Client: The target is an inhibitor I9 domain-containing protein from Capnocytophaga: MNKFFLISIGLMLFSCKTLQKKVEQRDTDTLILLYEAATPTASLKKEFAKYGAEILYEYKNINGFAIRIPKEKSLEQAKTHFSKVKGVLSVEKDEKVEINQ

The starting design is a 92-residue minibinder: SPPSPIYLYALYLLARLERQKGLTEEETIELVATLVKEFAREVKKSGASRKEIREARKVLRETAEKIVEQNFGSEEAVERVRAIFRYYFKNQ

How does it sit?

Consultant: All structures and binding outcomes here are computed predictions, not measurements. The binder's first helix lies across the target's strands and nearby loops. Its Leu8 meets target Leu89, Leu11 meets target Leu34 and Ile62, and Tyr12 and Ala15 meet target Ile32. Binder Arg16, Glu18 and Arg19 add polar contacts, while the second helix rests against target Val97 and Ile99.

Client: With that as the parent, is L8A predicted to bind worse?

Consultant: Yes, far worse. Binder Leu8 rests on target Leu89, and with alanine there is no reliable pose. A methyl group is probably too short to preserve that hydrophobic contact.

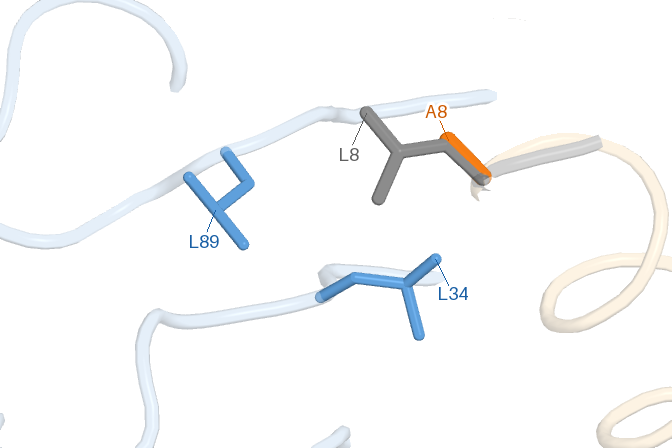
L8A overlaid on the parent's pose near target Leu34 and Leu89, with the old side chain gray, the new one orange and target residues blue. These views use one predicted model apiece and draw its polar contacts as dashes; the discussion ignores those that don't recur across predictions.

Client: The next step combines E18Y, L31Y, T34M and S46R. It binds about as well as the parent in the predictions: true or false?

Consultant: False; predicted binding is worse. The pose shifts, and binder Tyr18 keeps a hydrogen bond to target Asn61 but trades target Tyr57 for Ile62. Binder positions 31 and 34 leave target Val97 for Val23 and Ile99 respectively, while Arg46 has no stable partner. A new salt bridge from binder Glu27 to target Lys22 apparently cannot compensate, though no single substitution can be blamed.

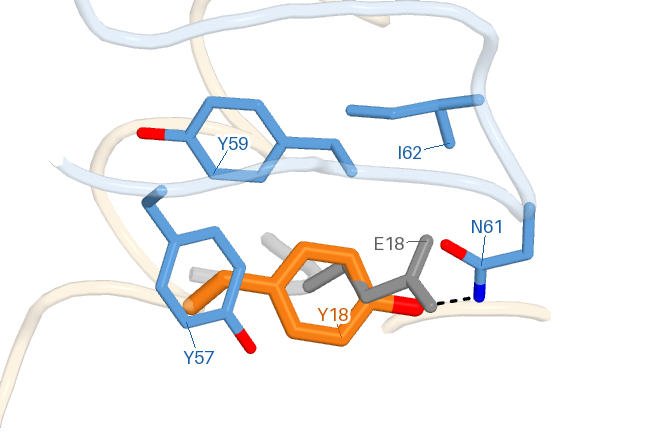
E18Y with target Tyr57, Tyr59, Asn61 and Ile62.

Client: Is it correct to expect E18Y with L31D to outperform the parent?

Consultant: Incorrect; it is predicted to fall far short, with no dependable pose. Binder Glu18 hydrogen-bonds to target Tyr57 and Asn61, and binder Leu31 covers target Val97. A charge beside that valine may be costly, but the tyrosine could also contribute.

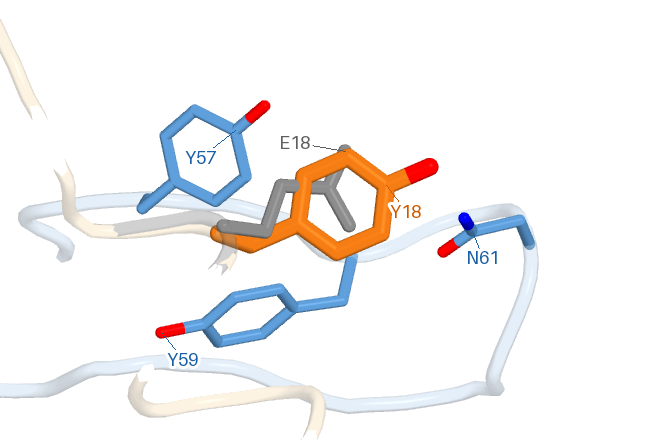
E18Y overlaid on the parent's pose beside target Tyr57, Tyr59 and Asn61.

Client: Is L11W with E42L expected to bind worse than the parent?

Consultant: Yes, far worse, and its placement is uncertain. Binder Leu11 nestles against target Leu34 and Ile62, whereas binder Glu42 has no consistent contact. Tryptophan's bulk is the likelier cause, although this step does not isolate it.

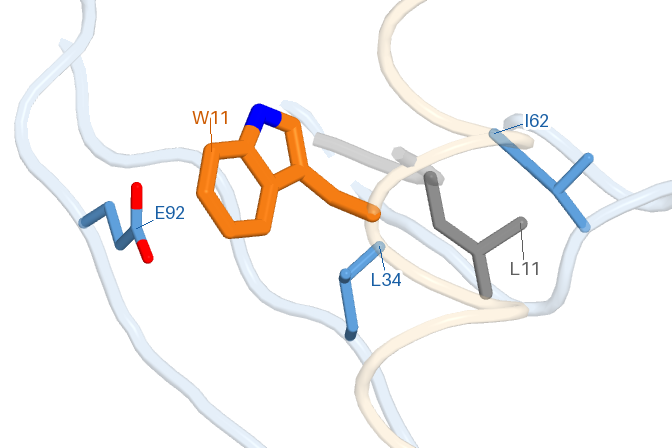
L11W with target Leu34, Ile62 and Glu92.

Client: True or false: L8F with L11S roughly matches the parent's predicted binding.

Consultant: False; it is predicted to be far worse, without a credible pose. Both leucines normally cover the target patch of Leu34, Ile62 and Leu89. Phenylalanine may crowd it, while small, polar serine may leave it uncovered.

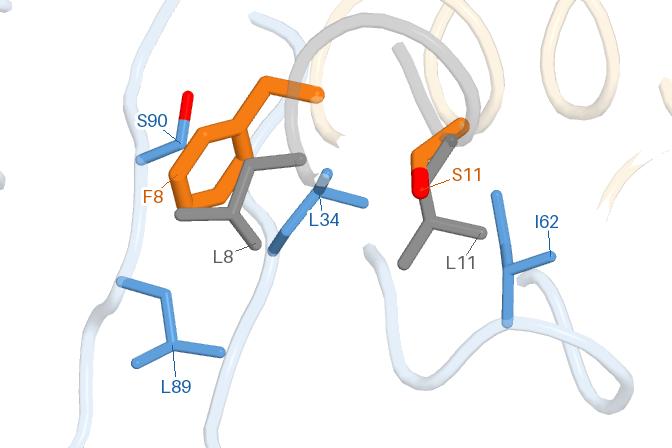
L8F and L11S with target Leu34, Ile62, Leu89 and Ser90.

Client: Would L8A with E38D be expected to outperform the parent?

Consultant: No, modelled binding is far worse, and no clear pose emerges. Binder Glu38 only grazes target Val97. L8A alone already does comparable damage, so this says little about the aspartate.

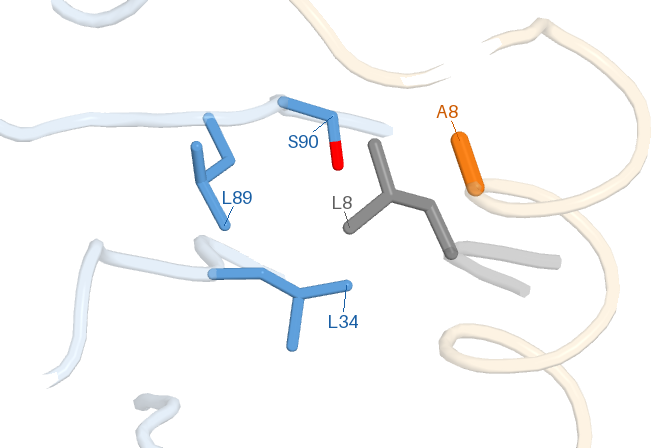
L8A with target Leu34, Leu89 and Ser90.

Client: Is L8V predicted to bind worse than the parent?

Consultant: Yes, worse, though less severely than L8A. Binder Val8 merely brushes target Leu34, Leu89 and Ser90. Valine is hydrophobic but shorter than leucine, suggesting that reach matters here.

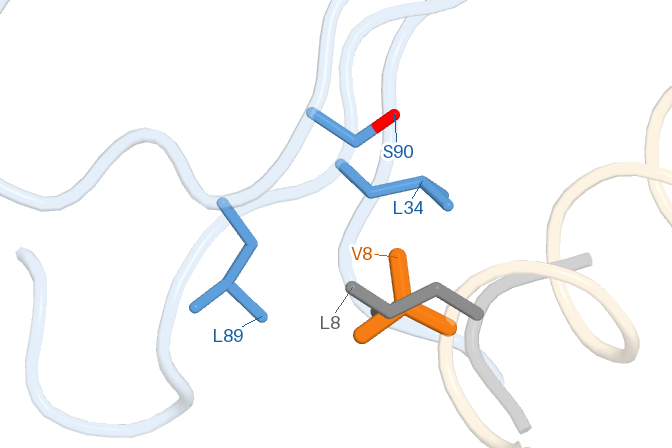
L8V with target Leu34, Leu89 and Ser90.

Client: Suppose I claim L11I and the parent have about equal predicted binding.

Consultant: False; the variant is predicted to be far worse and cannot be placed reliably. Isoleucine matches leucine's size but branches nearer the backbone, so the fit against target Leu34 and Ile62 probably depends on shape.

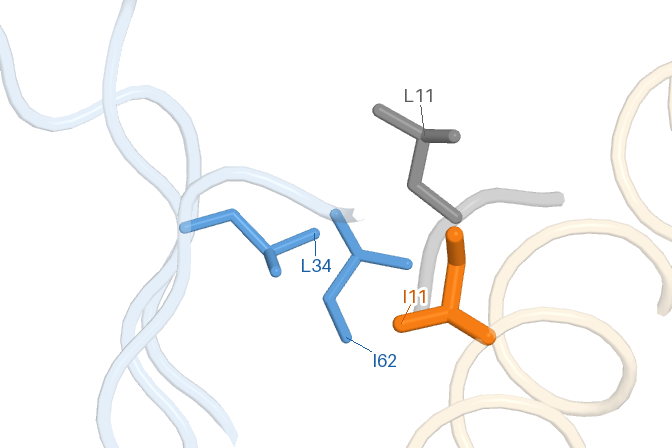
L11I with target Leu34 and Ile62.

Client: Is it correct to expect L14I to outperform the parent?

Consultant: Correct; predicted binding is better, and this becomes the parent. Binder Leu14 has no lasting contact, but Ile14 settles against target Ile62, plausibly extending the hydrophobic interface. The pose shifts, and binder Glu18 no longer leans on target Tyr57.

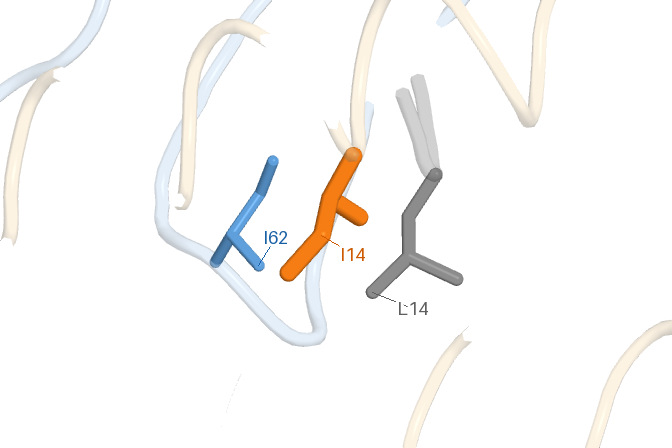
L14I with target Ile62.

Client: Is Y12M with S49T predicted to bind worse than this new parent?

Consultant: Yes, worse. Binder Met12 keeps target Ile32 and Glu92 and adds Leu34, Ser90 and Val91, but lacks tyrosine's hydrogen bond to the target's Lys93 backbone. Binder Ala15 loses target Ile32, binder Arg19 gains target Ala66, and binder position 49 stays off the interface. Losing the aromatic ring may outweigh the added contacts, though the substitutions are not separated.

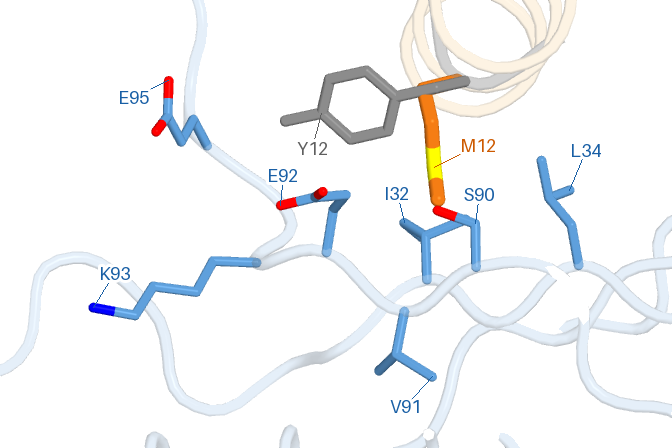
Y12M with target Ile32, Leu34, Ser90, Val91, Glu92 and Lys93.

Client: True or false: L11W alone is on par with the parent in predicted binding.

Consultant: False; the prediction is far worse. The binder shifts, and its Trp11 only skims target Leu34 and Ile62. The large ring apparently cannot fit where leucine does.

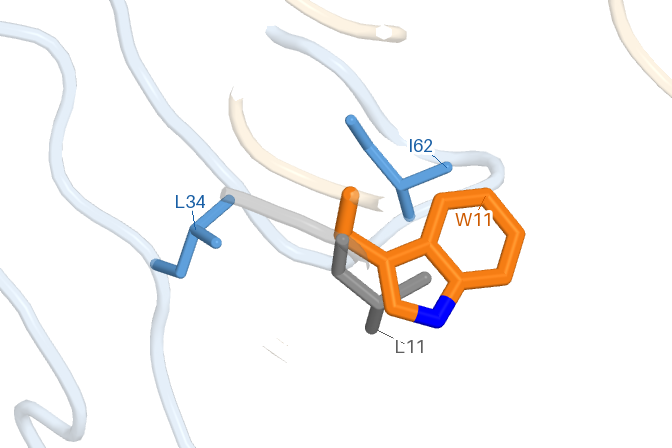
L11W with target Leu34 and Ile62.

Client: Do L8F, L11F, Y12K and E18N together outperform the parent?

Consultant: No, predicted binding is far worse, with no trustworthy pose. Rings replace both leucines, a charge replaces the tyrosine on target Ile32, and the partner of target Asn61 shortens. Any of these could contribute.

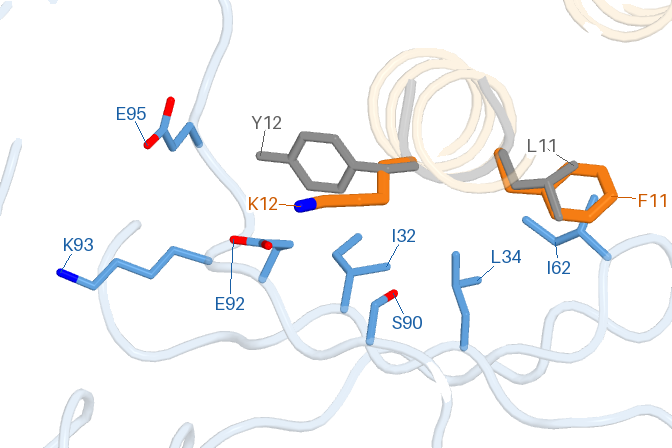
Y12K and L11F overlaid on the parent's pose near target Ile32, Leu34, Ile62, Glu92 and Lys93.

Client: Is Y12F with E30Q expected to bind worse than the parent?

Consultant: No, it is predicted to bind better, and both substitutions carry forward. In a shifted pose, binder Phe12 lies against target Ile32, Glu92 and Lys93 without tyrosine's hydrogen bond. Where binder Glu30 only grazes target Ile99 and Asn100, Gln30 rests on the former and hydrogen-bonds to the latter's backbone. That may explain the gain, but neither substitution appears alone.

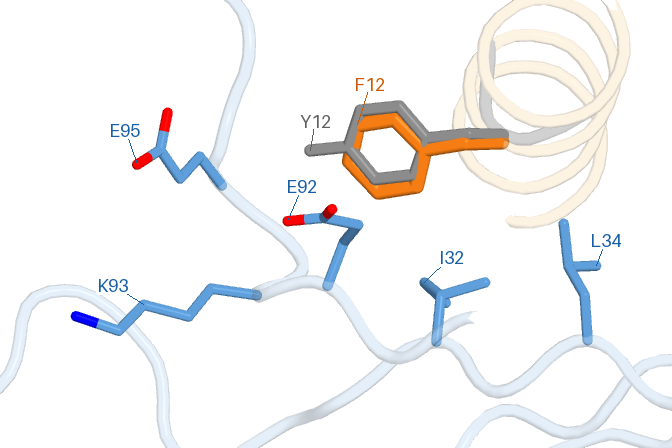
Y12F with target Ile32, Leu34, Glu92, Lys93 and Glu95.

Client: True or false: combining L11R, E26R, Q30L and L35Q leaves predicted binding about the same.

Consultant: False; it is predicted to be far worse, with no settled pose. Binder Arg11 brings charge to a hydrophobic patch, Leu30 cannot make glutamine's hydrogen bond, and Gln35 replaces a leucine on target Val97. Binder Glu26 has no regular contact to lose. Their separate effects are unknown.

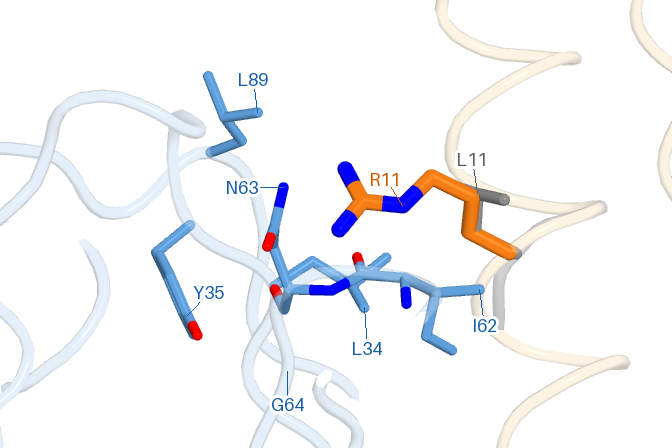
L11R overlaid on the parent's pose near target Leu34, Tyr35, Ile62 and Leu89.

Client: Is it correct to expect F12Y, E27Q, E69M and N91G together to outperform the parent?

Consultant: Correct; modelled binding improves, making this the parent. Binder Tyr12 regains its hydrogen bond to the target's Lys93 backbone, and binder Gln27 sits against target Ile99, which glutamate hardly reaches. Binder positions 69 and 91 have no stable contacts before or after, so contacts cannot explain any part they play. The credit belongs to the set.

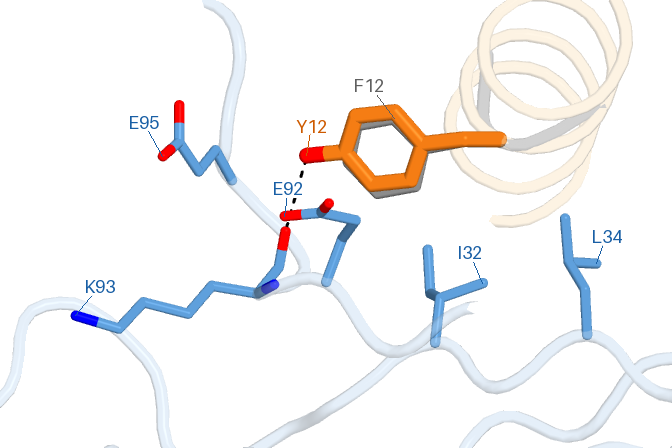
F12Y with target Ile32, Leu34, Glu92, Lys93 and Glu95.

Client: Is the variant with L11F, R16N, R19Y and L23S predicted to bind worse?

Consultant: Yes, far worse, with no convincing pose. In the parent, Arg16 hydrogen-bonds to the target's Glu95 backbone, Arg19 forms a salt bridge with target Asp94, and Leu23 touches target Ile99. These contacts are all put at risk along with binder Leu11's fit, so the cause is unresolved.

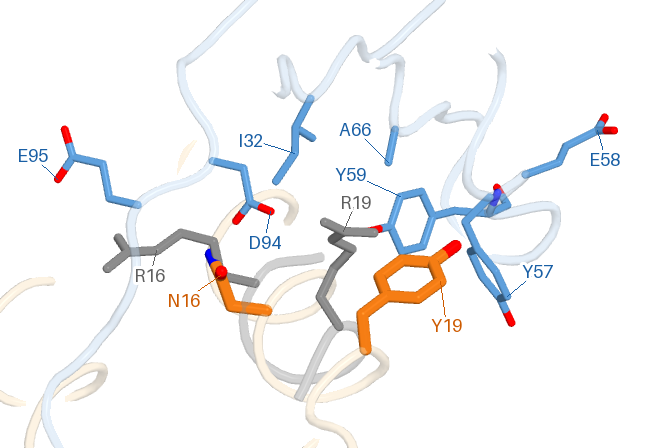
R19Y and R16N overlaid on the parent's pose near target Tyr59, Ala66, Asp94 and Glu95.

Client: Which design is best overall?

Consultant: The one carrying L14I, E27Q, E30Q, E69M and N91G, with Tyr12 restored. It is predicted to bind far better than the start, with a confidently modelled interface: SPPSPIYLYALYLIARLERQKGLTEEQTIQLVATLVKEFAREVKKSGASRKEIREARKVLRETAEKIVMQNFGSEEAVERVRAIFRYYFKGQ

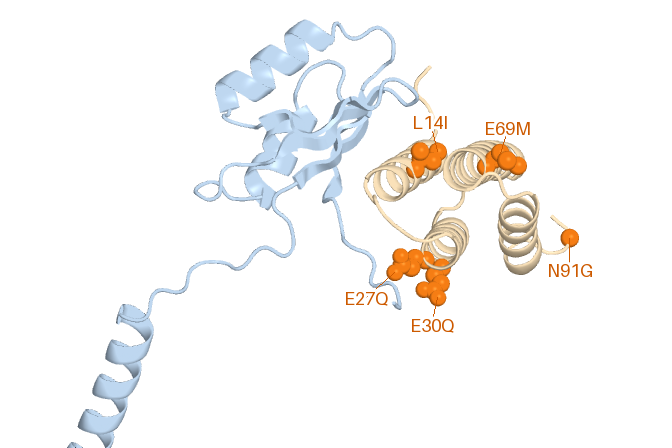
The whole final complex, with the target pale blue, the binder pale orange and side chains that differ from the start as orange spheres.

Client: What does this target want from a binder?

Consultant: The predictions favor closely fitted aliphatic side chains over target Leu34, Ile62 and Leu89: leucine at binder positions 8 and 11, and isoleucine at 14. They favor an aromatic ring at binder position 12, where tyrosine and phenylalanine each appear in improved designs.

Around that core, the best design keeps Ala15 and Glu18 against target Tyr59, Arg16 at the target's Glu95 backbone, and Arg19 paired with target Asp94. Its neutral Gln27 and Gln30 meet target Ile99, while its Leu31 and Thr34 cover target Val97. Support for these is less direct, resting on contacts and combined substitutions.

The predictions argue against shortening binder Leu8 or replacing Leu11, even with isoleucine, and more tentatively against putting charges on the target's hydrophobic residues.